Binder design against an Actinomycetota pyridoxamine 5'-phosphate oxidase N-terminal domain-containing protein

Target sequence: MTSAQAKNWEDVKSYSLDTDDELELLTAQIECTLIWSGKEGWPMGVIVNFIYRDGTFWLTASEERPRIASIRKDPRVSIAVTSKGSSVKERRSITYKCNATVHSDRETLDRILPEFASAMRPGEPEKAEAFRTMLDSPGRVILELNPVTRIGFDSAKMWKAAEGARPSDSPSAAH

Starting minibinder sequence: MSKKERRREKRRLIIAFLMVVFGLPDDELLERLMKETEGLDDIEFLEKVVRELARRKGGGSEEVEKLAEELFYEVYQQEFA

Structure prediction before any mutation:
């Protein structure tokens, strides 16, 4: 990217999330929008829970959900996460294009469901175990989302950049 | 496992989870709720179970009503959305 492009506020790459800010958001938030190609190519979406571990998103669903059949046909999905509703006070968002893998094997279920349930009820091991047990119903699958393209956004960075571009003490720049 | 058996098992697990969160474990009540809700669709089932457990926990309490609403949405999103 050239320095001229870094000055254009329409170039959102200049306002992208730092890696630490990205990790903070993905660790604090447990709710996302999952977006997939539905029947006849319609873009479909659902609000669901997720966890993020070592660069990978993990979600769960009953295999009976229509999205599971759709994702098996076309594993290209998107996941969008916003800071609103989490402990992160700054307005941030991130969207990933991902390739999805649907897992139904006992090994993956046993590895992921306890972590998933604990994330939904931090510090409450009895309730988390009850939640894990509820999730581990017949037909439970795990969605593994492997990111391929990332778009992150930090509104505080945009706001500060706009302040720096304003003429602060020059009357000729004020119009 | 048949569709009906999967549905029944899922419902049992939902009731058990809700009982733990409300702090009201009761196997006899669980079986009674299964029987009373057998003919209801999944949304009616969930509403009836959550409302009954909330009533037993302390109906009329603002804190219990908020918990009931949050649990209804959480189970709906995980199992029926």
């Amino acid at each position: 990217m050239t320095s001229a492009q870094a000055k254009n506020w329409e170039d959102v790459k200049s306002y992208s999330l730092d890696t630490d800010d990205e990790l903070e958001l993905l660790t604090a938030q447990i709710e996302c929008t999952l977006i997939w190609s539905g029947k006849e190519g319609w873009p479909m979406g659902v609000i669901v829970n997720f966890i993020y571990r070592d660069g990978t998103f993990w979600l769960t669903a009953s295999e009976e959900r229509p999205r599971i059949a759709s994702i098996r046909k076309d594993p290209r999905v998107s996941i969008a996460v916003t800071s609103k509703g989490s402990s992160v006070k700054e307005r941030r968002s991130i969207t990933y294009k991902c390739n999805a893998t649907v897992h139904s094997d006992r090994e993956t279920l046993d590895r992921i469901l306890p972590e998933f349930a604990s994330a939904m009820r931090p510090g409450e091991p009895e309730k988390a175990e009850a939640f894990r047990t509820m999730l581990d119903s017949p037909g439970r699958v795990i969605l593994e989302l492997n990111p391929v393209t990332r778009i992150g956004f930090d509104s505080a960075k945009m706001w500060k950049a706009a302040e720096g571009a304003r003429p602060s003490d020059s009357p000729s720049a004020a119009h | 496992m048949s569709k009906k058996e999967r549905r029944r098992e899922k419902r049992r697990l939902i009731i058990a989870f809700l009982m733990v969160v409300f702090g009201l474990p009761d196997d006899e009540l669980l079986e009674r709720l299964m029987k009373e809700t057998e003919g209801l669709d999944d949304i009616e089932f969930l509403e009836k179970v959550v409302r009954e457990l909330a009533r037993r926990k302390g109906g009329g309490s603002e804190e219990v009503e908020k918990l009931a609403e949050e649990l209804f949405y959480e189970v709906y999103q995980q199992e029926f959305a």

All structures and effects described here are computed predictions, not measurements, and real binding may differ.

1. F17V: predicted binding deteriorates sharply versus the starting design, which remains the incumbent. F17, in the binder's first helix, rests against target R121, A130, F131 and M134. With valine, the binder cannot be placed on the target with confidence, suggesting that a small branched side chain cannot fill the ring's space.

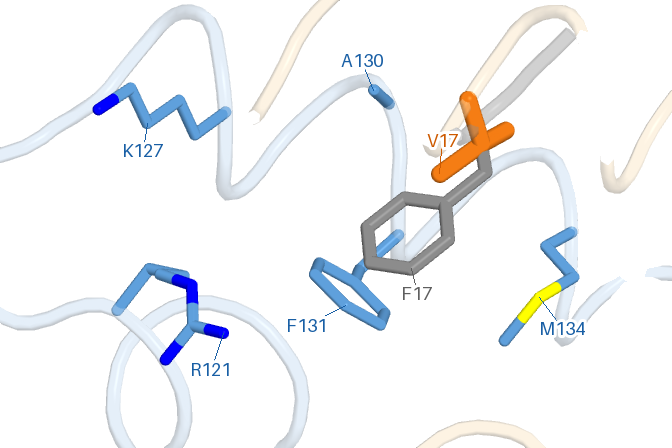
F17V near target R121, A130, F131 and M134, with the old side chain gray, the new one orange and target residues blue. Only one of the repeated predictions is pictured each time, with dashes for its possible hydrogen bonds; the text goes by what most predictions agree on, which may be fewer bonds.

2. The predicted affinity of the Q77Y/A81G mutant comes out about even with the incumbent, and neither change is kept. Binder Q77, in helix 4, only grazes target V46 and I47, and tyrosine finds no lasting contact. The binder's last residue brushes target R65 and R67 as either alanine or glycine, so little seems at stake.

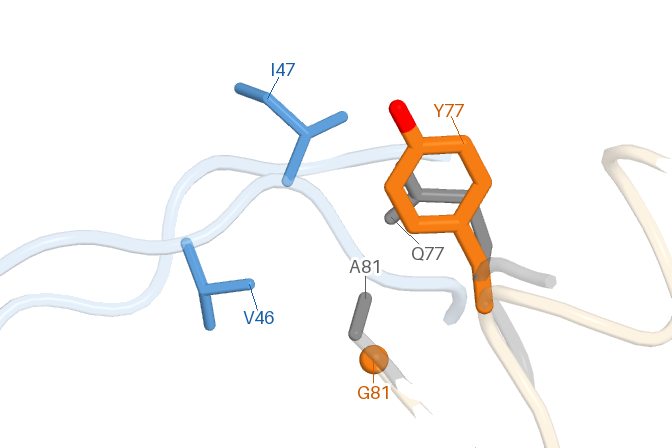
Q77Y and A81G, with target V46 and I47.

3. V21E with Q77R is predicted to make a tighter binder, and this mutant becomes the incumbent. In helix 1, a valine with only marginal contacts gives way to a glutamate that forms a salt bridge with target R121 and lies against K127. The new arginine pairs with target E31, hydrogen bonds to the I47 backbone and leans on I47 and V48. Both changes complement target charges, but this mutant cannot separate their contributions.

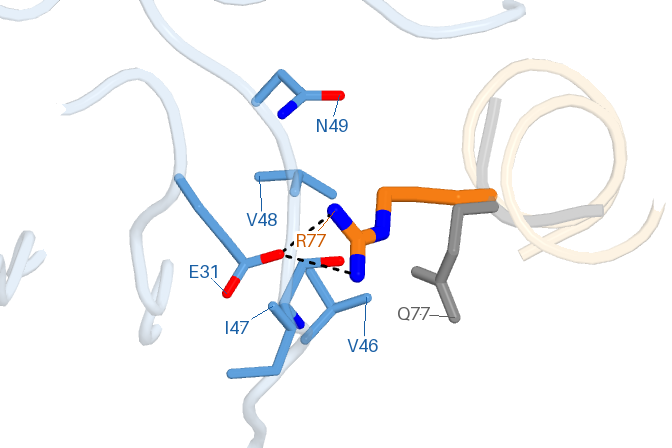
Q77R, with target E31, V46, I47, V48 and N49.

4. Given V20L and E21N, the binder is expected to bind worse than the incumbent, so both are dropped. In helix 1, L20 keeps target A130 but trades K127 for E126. Binder N21 offers target R121 a hydrogen bond in place of the salt bridge and also leaves K127. Losing the charge is a plausible cause, though the leucine may contribute.

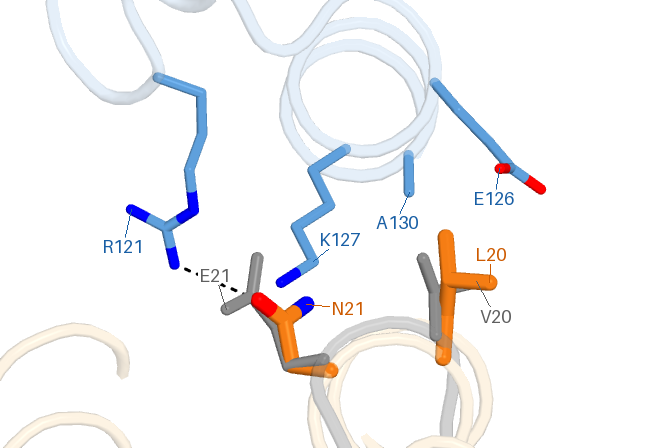
V20L and E21N, with target R121, E126, K127 and A130.

5. For I14F with F17I, the prediction is far worse binding, and the incumbent stays. Binder I14 and F17 both meet target M134 from helix 1, and the mutant has no reliable bound position. Either change could be responsible, but the resemblance to F17V suggests that a branched aliphatic residue is a poor substitute for the ring.

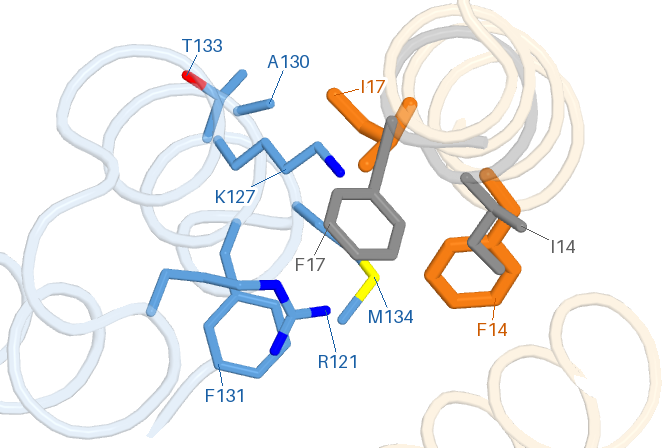
I14F and F17I, with target residues including A130, F131, T133 and M134.

6. E21L: modelled binding deteriorates versus the incumbent, so glutamate stays. Leucine still touches target K127 but cannot form the salt bridge to R121, and binder V20, E74 and V75 also lose contacts. This single change supports the idea that the negative charge at binder position 21 matters.

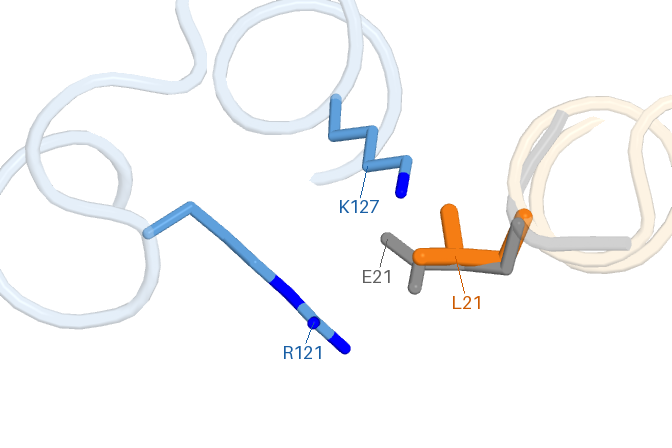
E21L, with target R121 and K127.

7. The computed affinity of the L46V mutant comes out roughly level with the incumbent, and the change is not kept. Neither side chain at this position in binder helix 3 makes a persistent target contact, which probably explains the indifference.

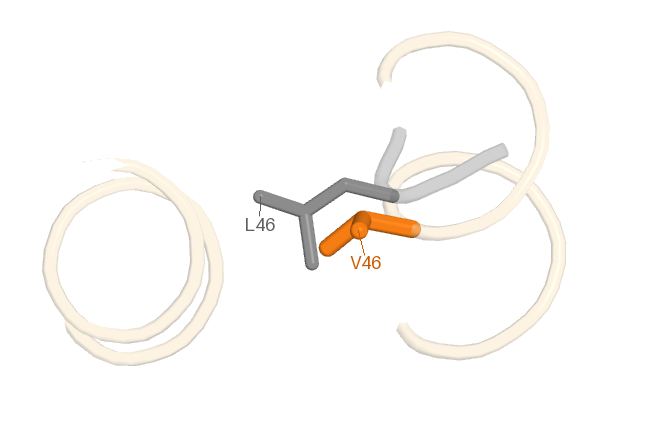
L46V, with no target residue close enough to be drawn.

8. R77Y is predicted to leave the binder neither appreciably tighter nor looser, and the incumbent keeps its arginine. Tyrosine gives up the salt bridge to target E31, the hydrogen bond to the I47 backbone and the contact with V48, and merely skims I47. Those interactions apparently add little, which points to V21E as the likelier source of the gain in mutant 3.

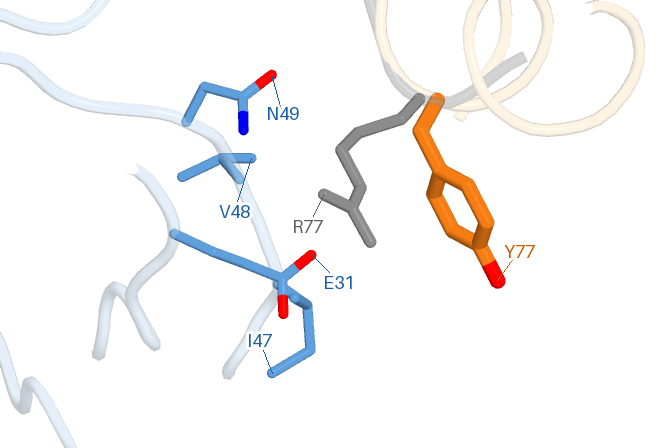
R77Y, with target E31, I47, V48 and N49.

9. With I14M and E21D, the binder is expected to bind much as the incumbent does, and neither is carried forward. Methionine preserves the hydrophobic contact with target M134, while aspartate still reaches target R121 and K127. Each retains the chemical character of the residue it replaces, which may be enough here.

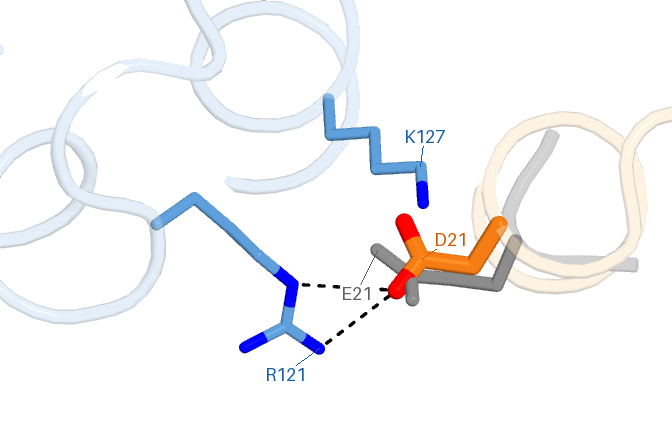
E21D, with target R121 and K127.

10. For K10E with F17Y, the computed verdict is worse, so the incumbent stands. In helix 1, K10 hydrogen bonds to target S62, whereas glutamate has no stable partner. Tyrosine keeps the ring's contacts with target A130, F131 and M134 and adds a hydrogen bond to R121. The cost could lie in the charge reversal or in accommodating a hydroxyl beside a hydrophobic patch.

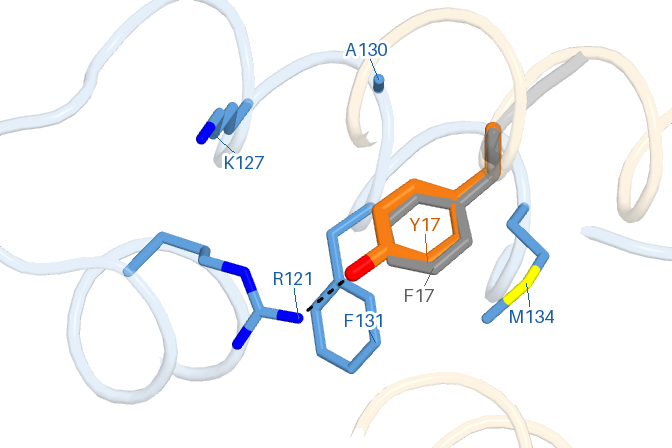
F17Y, with target R121, K127, A130, F131 and M134.

11. E79M: predicted binding improves over the incumbent, and the change is carried forward. Binder E79, in helix 4, lies against target M134 and forms a salt bridge with R140. Methionine gives up that bridge but contacts both target M134 and L135. A flexible nonpolar side chain probably suits this hydrophobic surface better than a carboxylate, which is costly to remove from water.

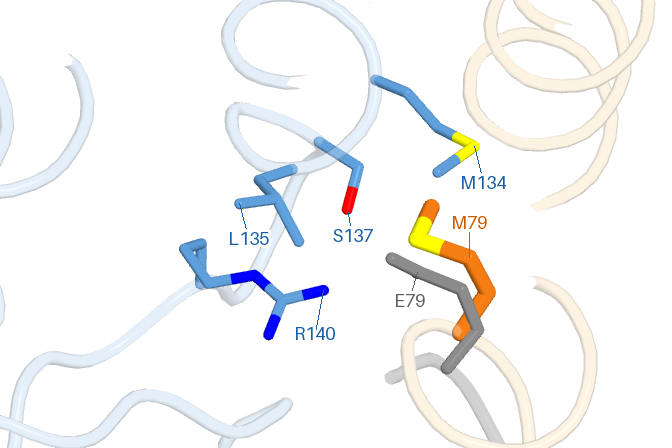
E79M, with target M134, L135, S137 and R140.

12. The predicted affinity of the F17W/E21D mutant comes out far behind the new incumbent, and it is discarded. Tryptophan meets the same target residues as phenylalanine, and aspartate keeps the bridge to target R121 while losing K127. Binder V20 and V75 lose touch with target E126 and M134, respectively, but these shifts hardly explain so large a drop. Since E21D is tolerated in mutant 9, the bulkier ring is the likelier cause.

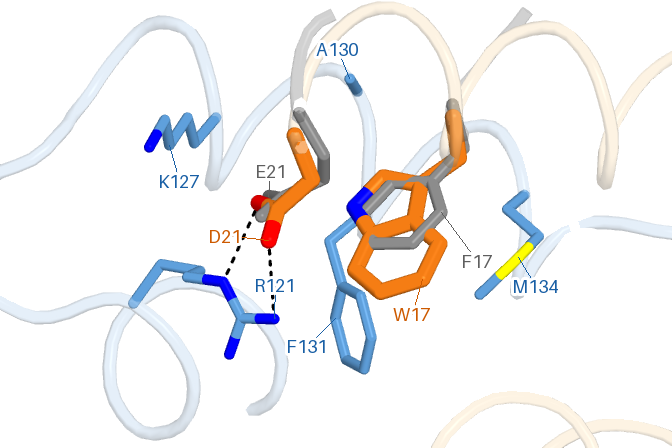
F17W and E21D, with target R121, K127, A130, F131 and M134.

13. L13Y with E74V is predicted to make a much looser binder, leaving the incumbent in place. In helix 1, leucine contacts target S137, while tyrosine meets T133 instead. In helix 4, valine keeps the glutamate's contact with target F131 but loses its salt bridge to R121. A poorly fitting tyrosine, the lost reach to that arginine, or both could account for the result.

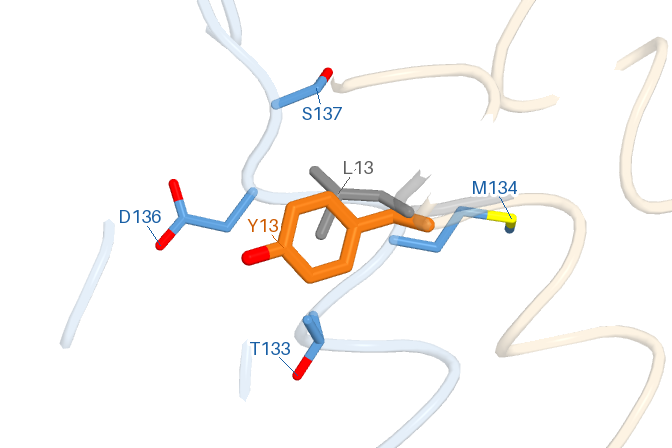
L13Y, with target T133, M134, D136 and S137.

14. Given E74M and Q78T, the binder is expected to bind about as well as the incumbent, which is retained. Methionine replaces the salt bridge to target R121 with a packing contact and stays against F131. Threonine, also in helix 4, loses the hydrogen bond to target N49 but keeps F131, L135 and a backbone hydrogen bond with R140. Neither lost interaction looks essential, although a new salt bridge between binder E21 and target K127 may compensate.

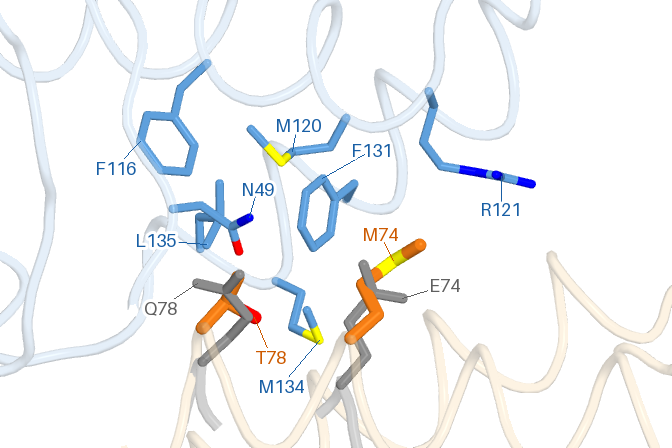
E74M and Q78T, with target residues including N49, R121, F131 and L135.

15. For R51K with Q78N, the prediction is better binding, and both join the incumbent. Binder position 51, in helix 3, has no sustained target contact before or after. Asparagine drops the hydrogen bond to target N49 while preserving the contacts with F131 and L135 and the backbone bond with R140. The shorter amide may fit more easily, but the contacts do not explain the gain, and neither change is tested alone.

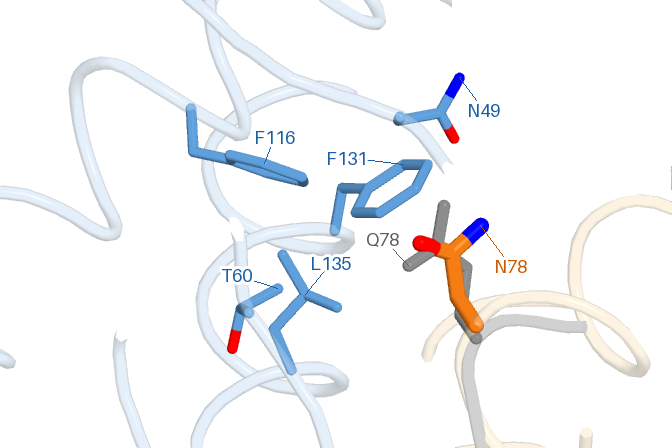
Q78N, with target N49, T60, F116, F131 and L135.

The best design overall is mutant 15, which carries V21E, R51K, Q77R, Q78N and E79M and is predicted to bind far better than the starting design.

Final sequence: MSKKERRREKRRLIIAFLMVEFGLPDDELLERLMKETEGLDDIEFLEKVVKELARRKGGGSEEVEKLAEELFYEVYRNMFA

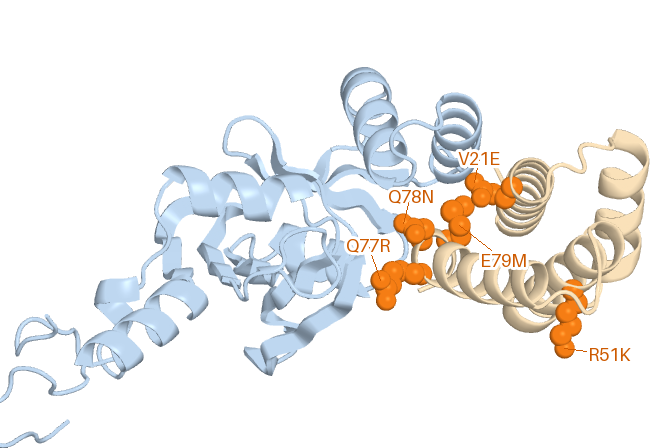
The final complex, with the target pale blue, the binder pale orange and side chains that differ from the start as orange spheres.

The predictions favor a binder whose helices 1 and 4 cover the hydrophobic patch formed by target A130, F131, M134 and L135. At binder position 17 they favor phenylalanine: valine is far worse, and isoleucine, tyrosine and tryptophan each fare worse alongside another change. At binder position 79 they prefer methionine to glutamate, even at the price of a salt bridge. Beside the patch, they favor an acidic residue at binder position 21, facing target R121 and K127.

Other binder positions appear more forgiving. Position 14 accepts isoleucine or methionine, 74 a long side chain such as glutamate or methionine, and 77 arginine or tyrosine. A compact polar residue fits at 78, with asparagine favored in combination with K51. The predictions argue against replacing binder F17, removing the charge at 21, or combining tyrosine at 13 with valine at 74.